# Nanobody variants against the Microcin-D immunity protein

The surface that this nanobody covers on the Microcin-D immunity protein is mostly helical, with some adjoining loop, and mixes aromatic side chains with acidic and basic ones. Every structure here is predicted and every binding outcome is computed from those structures, with nothing measured.

Target sequence: MSIKLIDLARQLVSSKISADDFENQFFKSWRDEGKSGQLAKDSKDIGDCAAEIFILADCYTPDSVRRESELDADGLRKEVKATLEKFHLL

Starting nanobody sequence: EVQLVESGGGLVQPGGSLRLSCAASGFTISKYWMSWVRQAPGKGLEWIGRIYLHGKTSYNPSLKSLVTISRDNSKNTLYLQMNSLRAEDTATYYCARISLIYLSPDYWGQGTTVTVSS

Co-folded model of the target and the binder:
């Protein structure tokens, strides 16, 4: 369920999990929801929010070989927080 | 129609380098995760690495020092650079498109064969 994806994002923003753990768990949960068909059943707002966060997690690069368009952990946390606020899901 | 066509394989001496290409058509390569996989004769599939939507890469730890994945979005083409090749790198090399729903391969190329031999 995409509510699990949103809950992972909240844990990232509140620093309950690291950016590395978030990335791993988010993509795993995304894959699990895709396989079960649950990803397609979410409300539009929750699904759209999760999709934006997917793109942010895709941009996250944990090490020093980051390209200009990539995010470090602080950048990821900041952008995920802004996305949750935008969708009123913080 | 989605197609992936690998090229650039051939015979190379040990210690040599080779760049493989994967020309994609029917979709925009930068809108999917893309992956390289190889299969040595008589062996199973071995994941080499992946390129993400924004261009970061992730590699099989055992191959990380030998390979680099890149893409040229203007040519809709994925690349695999291989250096310091050894006989054990002899394999058929495949590119794959990764479904963003399942995060698993949904289309494969036919493969290009690399032989590392004196």
């Amino acid at each position: 369920m995409s509510i699990k994806l949103i809950d992972l994002a909240r844990q990232l923003v509140s620093s309950k999990i690291s950016a590395d753990d978030f990335e791993n768990q988010f993509f795993k949960s995304w894959r699990d929801e895709g396989k079960s068909g649950q990803l397609a059943k979410d409300s539009k707002d929750i699904g759209d929010c999760a999709a934006e966060i997917f793109i942010l997690a895709d941009c996250y690069t944990p090490d020093s070989v980051r390209r200009e368009s990539e995010l470090d952990a602080d950048g990821l946390r900041k952008e995920v927080k802004a996305t949750l606020e935008k969708f009123h899901l913080l | 129609e989605v197609q992936l066509v690998e090229s650039g394989g051939g015979l190379v001496q040990p210690g040599g380098s080779l760049r493989l290409s994967c020309a994609a058509s029917g979709f925009t390569i930068s809108k999917y995760w893309m992956s390289w996989v190889r299969q040595a004769p008589g062996k199973g599939l071995e994941w080499i690495g992946r390129i993400y939507l924004h261009g970061k890469t992730s590699y099989n730890p055992s191959l990380k020092s030998l390979v680099t994945i890149s893409r040229d979005n203007s040519k809709n083409t994925l690349y695999l650079q291989m250096n310091s090749l050894r006989a054990e790198d002899t394999a058929t090399y495949y590119c794959a498109r990764i479904s963003l729903i399942y995060l698993s391969p949904d289309y494969w190329g036919q493969g290009t064969t690399v032989t590392v031999s004196s």

Numbering is sequential along each chain and follows no antibody scheme. Each step makes one replacement in the reference, the best binder so far, which is initially the starting nanobody.

## Step 1: p.Leu103Trp

The predicted outcome of p.Leu103Trp for engagement of the target is a large loss. In the reference, Leu103 of CDR3 nestles among target Phe27, Trp30, Arg31 and Phe54, a largely aromatic site. With tryptophan, the binder cannot be placed reliably. The indole is also hydrophobic, so its bulk and rigid shape are the likelier problem. Leucine stays.

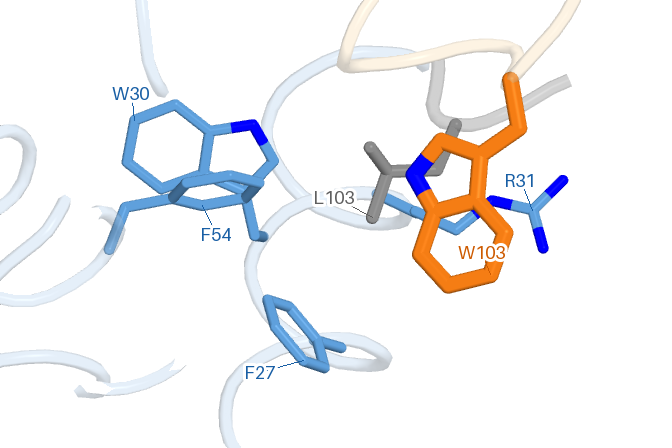
The p.Leu103Trp replacement, with the old side chain in gray, the new one in orange, and target Phe27, Trp30, Arg31 and Phe54 in blue. The close-ups each come from a single predicted structure, whose polar contacts are dashed; the text counts only contacts that most of the models share.

## Step 2: p.Leu103Gln

Should the binder carry p.Leu103Gln, its affinity is expected to fall sharply. Leucine's fit against the target's aromatic cluster gives way to an uncertain binding arrangement. Glutamine is much nearer leucine in size than tryptophan is, which suggests that polarity matters too: an amide would shed water and find few hydrogen-bond partners among the rings. The reference is unchanged.

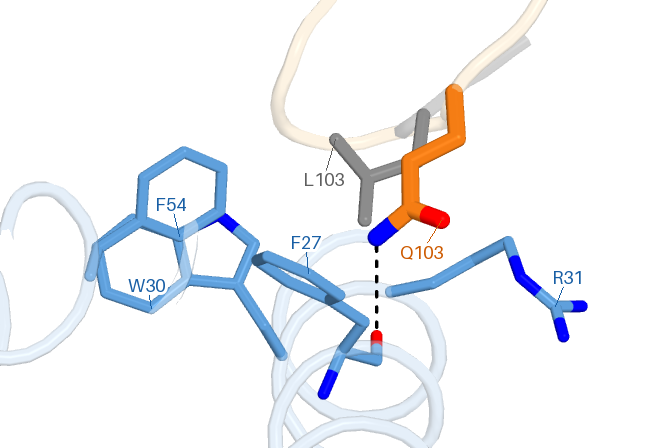
The p.Leu103Gln replacement beside target Phe27, Trp30, Arg31 and Phe54.

## Step 3: p.His54Ile

Annotation for the binder: p.His54Ile leaves predicted binding about the same. His54, in CDR2, hydrogen-bonds through its backbone to target Asp58 and Arg67, bonds to Asp58 through its side chain, and rests against Cys59. Isoleucine keeps the backbone bond to Asp58 and the Cys59 contact, loses the other bonds, and reaches target Glu70. The added packing may offset the lost polar contacts. Without a gain, histidine is retained.

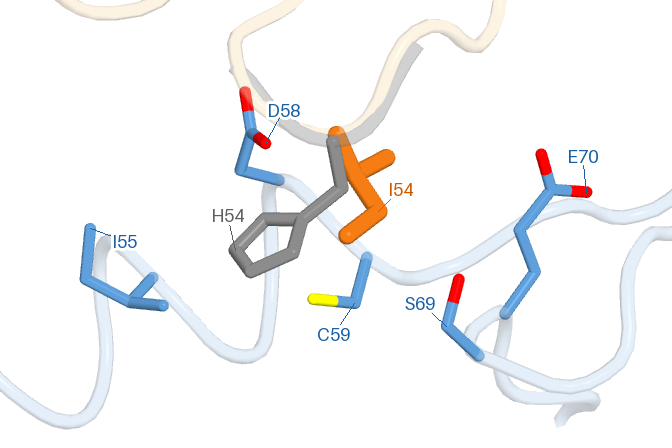
The p.His54Ile replacement with target Ile55, Asp58, Cys59, Ser69 and Glu70.

## Step 4: p.Leu53Val

Against the target, the p.Leu53Val variant is predicted to perform far worse than the reference. Leu53 of CDR2 lies against target Asp58 and hydrogen-bonds to it through the main chain. The valine variant has no dependable placement. Being shorter and branched next to the backbone, valine may lose the packing or disturb that bond. It is not kept.

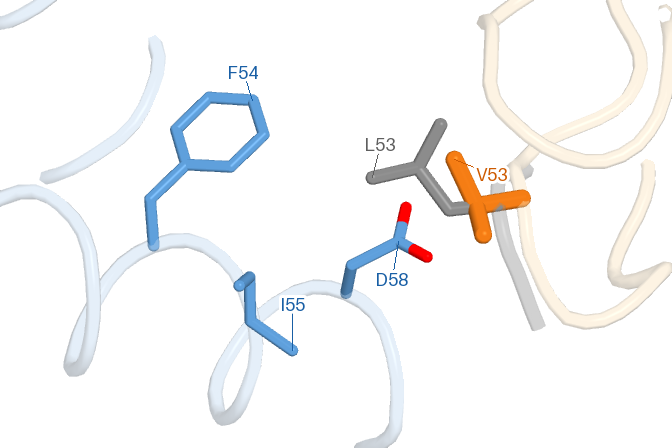
The p.Leu53Val replacement near target Phe54, Ile55 and Asp58.

## Step 5: p.Tyr52His

Introduced into the reference, p.Tyr52His produces a loss in computed binding. Tyr52, in CDR2, only grazes target Phe27 and Asp58, yet with histidine the complex becomes uncertain. Such light contacts do not explain the result, though the larger ring may help support the binder's loop. Tyrosine remains.

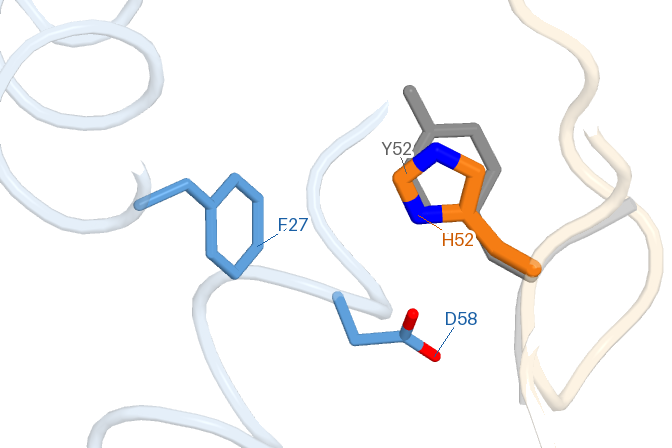
The p.Tyr52His replacement alongside target Phe27 and Asp58.

## Step 6: p.Lys56Ile

Taken on its own, p.Lys56Ile appears to strongly disfavor modelled binding. Lys56 of CDR2 forms a salt bridge with target Glu23, hydrogen-bonds to the backbone of target Ala57 and Tyr60, and lies along Asp58. The variant finds no convincing position. Isoleucine's side chain has neither a charge nor a hydrogen-bond donor, which probably accounts for the loss. Lysine stays.

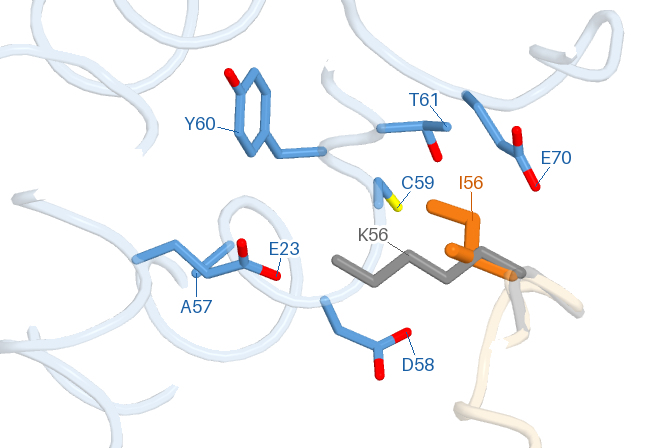
The p.Lys56Ile variant laid onto the reference pose, with target Glu23, Ala57, Asp58 and Tyr60.

## Step 7: p.Lys56Tyr

For engagement of the target, the computed outcome of p.Lys56Tyr is a large loss. No trustworthy complex emerges to show new contacts. Tyrosine offers length and a hydroxyl donor, but a neutral ring presumably cannot stand in for the ammonium group that links target Glu23 with nearby backbone carbonyls. The reference stands.

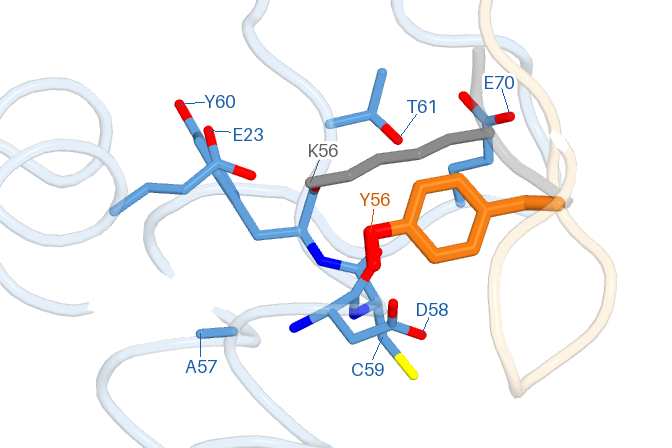
The p.Lys56Tyr replacement among target Glu23, Ala57, Asp58 and Tyr60.

## Step 8: p.Lys56Arg

If the binder carries p.Lys56Arg, its predicted affinity falls. The drop is smaller than with isoleucine or tyrosine, although the placement is again unreliable. Positive charge therefore seems useful near target Glu23, but arginine's broad, flat tip may not suit the backbone bonds that lysine's compact tip makes. Lysine is retained.

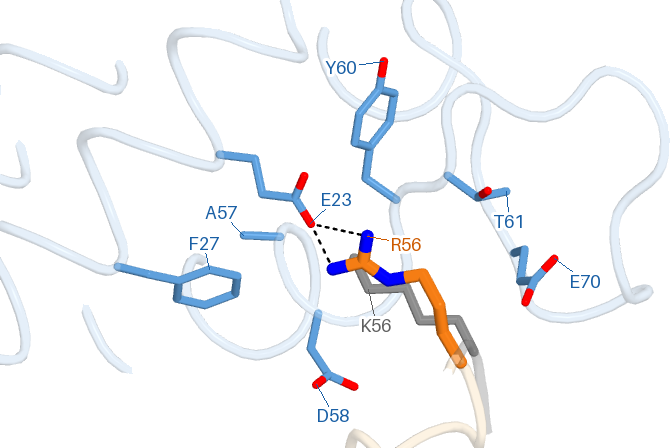
The p.Lys56Arg replacement with target Glu23, Phe27, Ala57, Asp58 and Tyr60.

## Step 9: p.Leu53Gln

Annotation: p.Leu53Gln is predicted to make the nanobody bind far worse. Leucine's packing and backbone bond at target Asp58 give way to an unresolved interface. Glutamine has the same backbone groups and ample reach, so the loss suggests that leucine's shape or nonpolar character matters. The replacement is dropped.

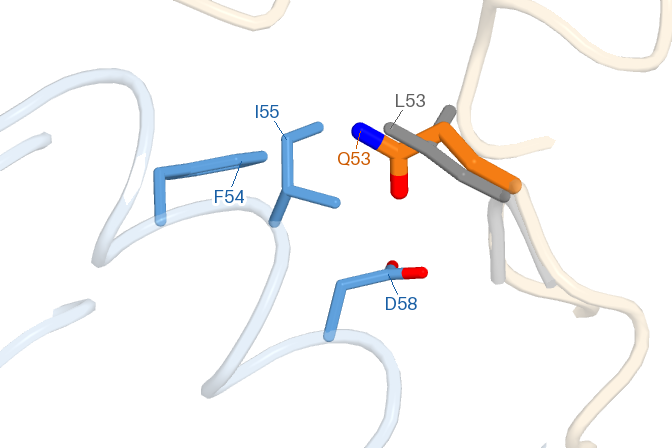
The p.Leu53Gln variant overlaid on the reference pose, near target Phe54, Ile55 and Asp58.

## Step 10: p.Ile101Met

In the prediction, the p.Ile101Met variant performs about on par with the reference. Ile101 of CDR3 just brushes target Trp30 and Gly34, whereas methionine settles against Gly34. Glycine has no side chain, so this closer contact may bury too little surface to matter. Isoleucine is kept.

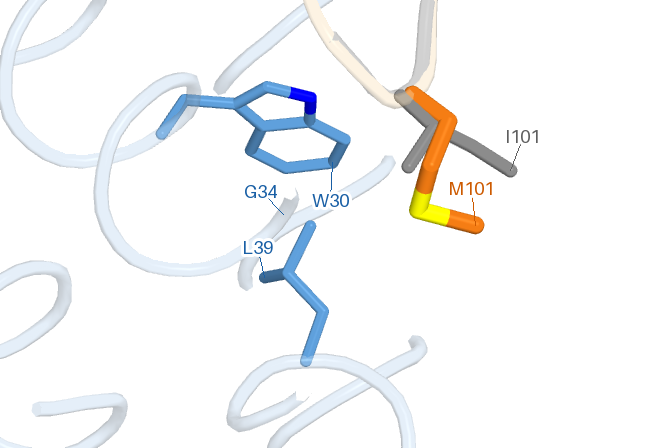
The p.Ile101Met replacement beside target Trp30, Gly34 and Leu39.

## Step 11: p.Leu103Met

Placed in the reference, p.Leu103Met produces a loss in predicted binding. The variant's position is too uncertain to say whether leucine's contacts with target Phe27, Trp30, Arg31 and Phe54 survive. Methionine costs less than tryptophan or glutamine, plausibly because it is both nonpolar and moderate in size, but branched leucine seems the better fit and stays.

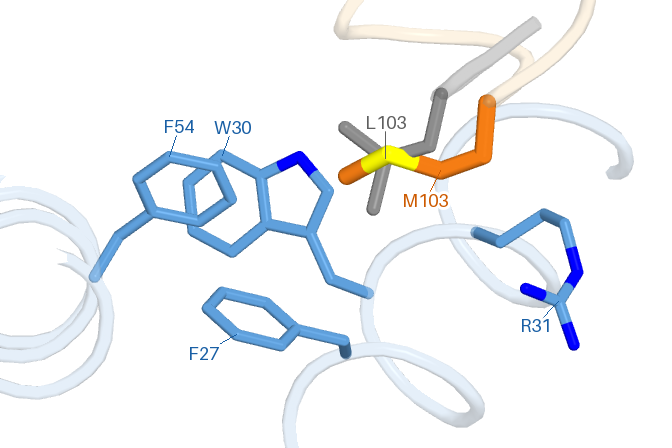
The p.Leu103Met replacement with target Phe27, Trp30, Arg31 and Phe54.

## Step 12: p.Pro105Tyr

By itself, p.Pro105Tyr appears to weigh heavily against computed binding. Pro105 of CDR3 has no consistent contact with the target, and the variant cannot be positioned with confidence, so contacts offer no explanation. Proline restricts the backbone and may hold the loop in a shape that presents binder Leu103. It is retained.

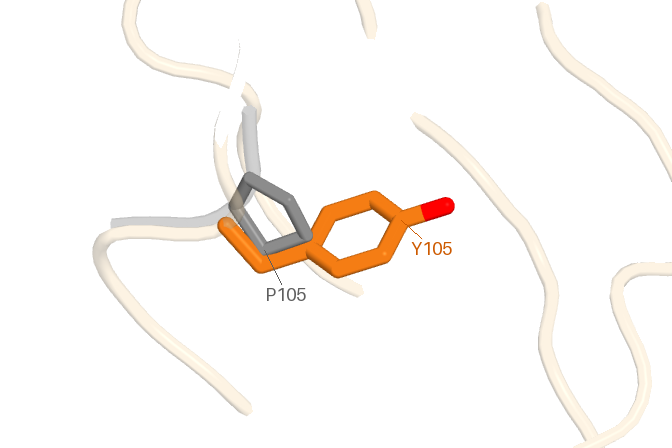
The p.Pro105Tyr variant laid onto the reference pose, with no target residue close enough to draw.

## Step 13: p.His54Asp

The modelled outcome of p.His54Asp is a large loss of target engagement. Histidine's contacts with target Asp58, Cys59 and Arg67 give way to an ill-defined complex. Since isoleucine is tolerated here, removing the histidine ring is unlikely to be the whole cause. More plausibly, the new carboxylate is repelled by target Asp58 and Glu70. The reference is unchanged.

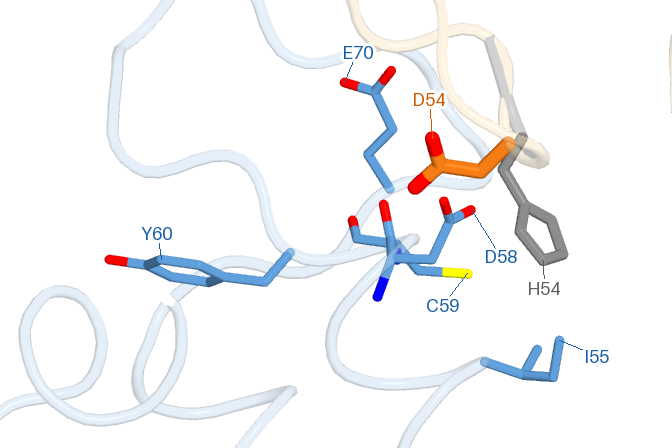
The p.His54Asp variant overlaid on the reference pose, with target Asp58, Cys59, Tyr60 and Glu70.

## Step 14: p.Ser104Glu

Should the binder carry p.Ser104Glu, its affinity is expected to rise. Ser104 of CDR3 makes no lasting contact with the target. Glutamate lies against target Lys35 and forms a salt bridge with it, so its extra reach and negative charge appear to suit this basic stretch of helix. This variant becomes the reference.

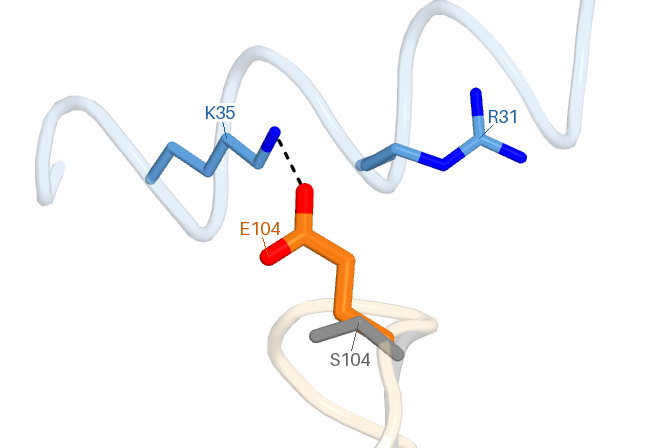
The p.Ser104Glu replacement beside target Arg31 and Lys35.

## Step 15: p.Leu53Glu

Annotation for the binder: p.Leu53Glu makes predicted binding far worse than that of the new reference. Leucine sits against target Asp58, while the glutamate variant has no credible docked arrangement. Like charges may repel, but neutral valine and glutamine also fare badly, so losing leucine's fit could be enough. The replacement is not carried forward.

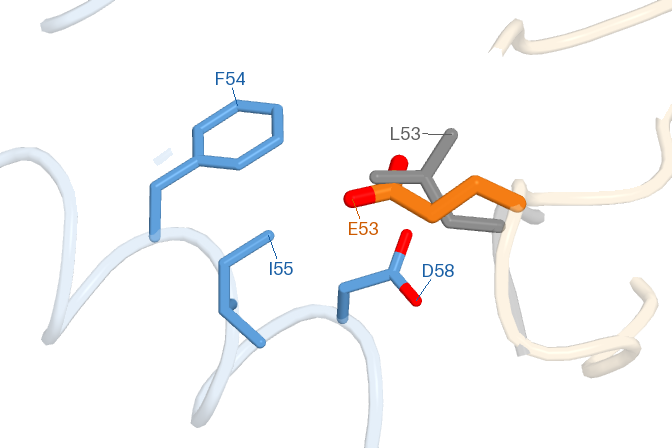
The p.Leu53Glu variant laid onto the reference pose, near target Phe54, Ile55 and Asp58.

## Step 16: p.Lys56Arg

The p.Lys56Arg variant, now in a binder carrying Glu104, is computed to perform worse than the reference. Here lysine pairs with target Glu23, hydrogen-bonds to the backbone of Ala57, Asp58 and Tyr60, and presses against Asp58 and Tyr60. Arginine keeps only the salt bridge. Binder Leu100 gains contact with target Phe54, but apparently does not compensate. As in step 8, charge alone seems insufficient, and lysine stays.

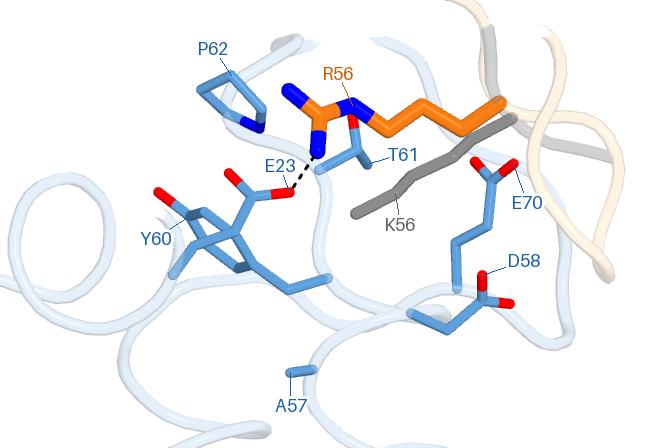
The p.Lys56Arg replacement among target Glu23, Ala57, Asp58 and Tyr60.

## Step 17: p.Tyr102Glu

Introduced into the reference, p.Tyr102Glu produces a gain in predicted binding. Tyr102 of CDR3 rests on target Gly34 and Lys35. Glutamate keeps only the Lys35 contact, with no salt bridge seen, while binder Leu100 comes to lie against target Phe54. General attraction to the basic patch or a small loop adjustment may contribute, though the contacts do not settle which. The reference now carries Glu102 and Glu104.

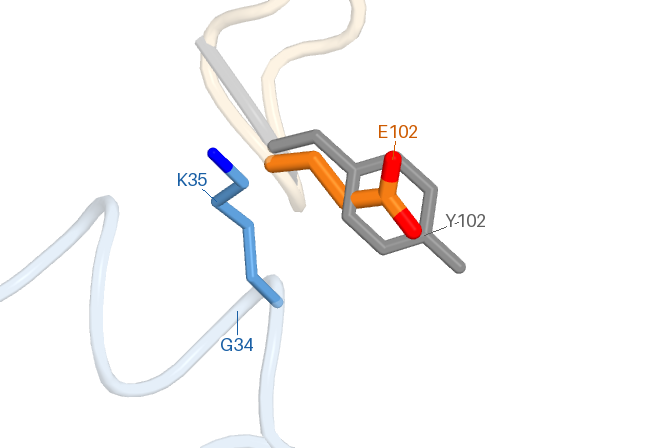
The p.Tyr102Glu replacement alongside target Gly34 and Lys35.

## Step 18: p.His54Ser

Taken on its own, p.His54Ser appears to favor modelled binding. In this reference, histidine bonds to target Asp58 through both backbone and side chain, and touches Cys59. Serine preserves these contacts, adds a bond to the Asp58 backbone and fits against that residue. Elsewhere, binder Glu104 gains a salt bridge with target Arg31. A small, neutral donor may allow a closer approach, offering bonds that isoleucine cannot and avoiding aspartate's charge. Ser54 joins the reference.

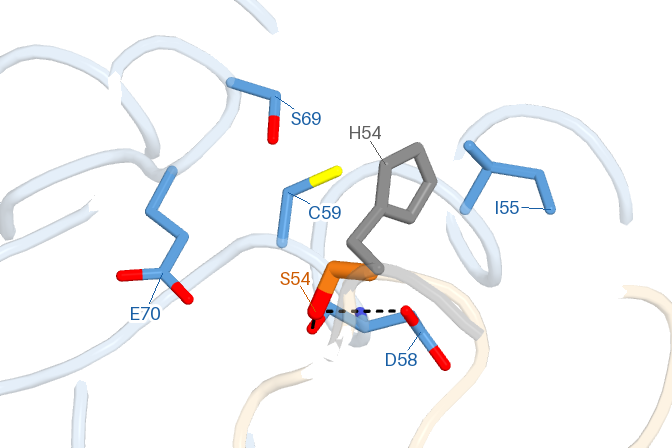
The p.His54Ser replacement with target Ile55, Asp58, Cys59, Ser69 and Glu70.

## Step 19: p.Tyr52Val

The predicted outcome of p.Tyr52Val for engagement of the target is a large loss. Tyr52 now packs against target Asp58, and so does valine. The difference shows at binder Lys56, which loses its bonds to the backbone of target Ala57 and Asp58 and its packing against Asp58. Together with the histidine result, this suggests that tyrosine braces CDR2 and helps position the lysine. Tyrosine is kept.

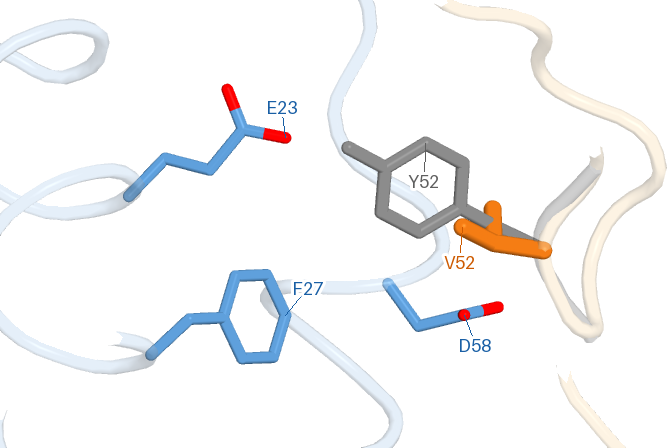
The p.Tyr52Val replacement near target Glu23, Phe27 and Asp58.

## The resulting design

The best design overall is the reference set at step 18. It combines p.His54Ser, p.Tyr102Glu and p.Ser104Glu, ranks far above the start in predicted binding, and has a confidently modelled interface.

Final nanobody sequence: EVQLVESGGGLVQPGGSLRLSCAASGFTISKYWMSWVRQAPGKGLEWIGRIYLSGKTSYNPSLKSLVTISRDNSKNTLYLQMNSLRAEDTATYYCARISLIELEPDYWGQGTTVTVSS

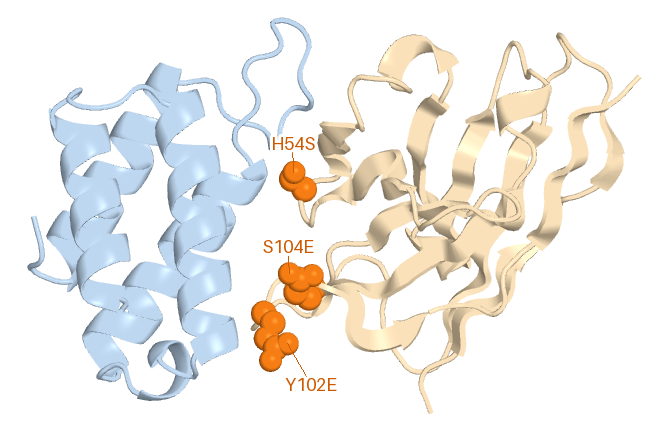
The whole final complex, with the target in pale blue, the binder in pale orange, and side chains that differ from the start as orange spheres.

## What this target wants from a binder

At the target's aromatic cluster of Phe27, Trp30 and Phe54, the predictions favor a medium-sized, branched, nonpolar side chain: leucine at binder position 103 outranks bulkier, polar and unbranched alternatives. Binder Trp33 of CDR1 and Leu100 of CDR3 also meet this cluster, though neither is varied.

Around target Glu23 and Asp58, they favor a closely fitted CDR2. Binder position 56 prefers lysine, for its charge and its bonds to the target backbone, and position 53 prefers leucine. Position 54 does best with small, hydrogen-bonding serine. Acidic side chains at 53 or 54 are best avoided.

Near target Arg31 and Lys35, the charge preference reverses, and the predictions favor glutamate at binder positions 102 and 104, with the latter forming the salt bridges. They also favor keeping binder Tyr52 and Pro105, which probably support the loops: limited contact with the target does not make a residue safe to replace.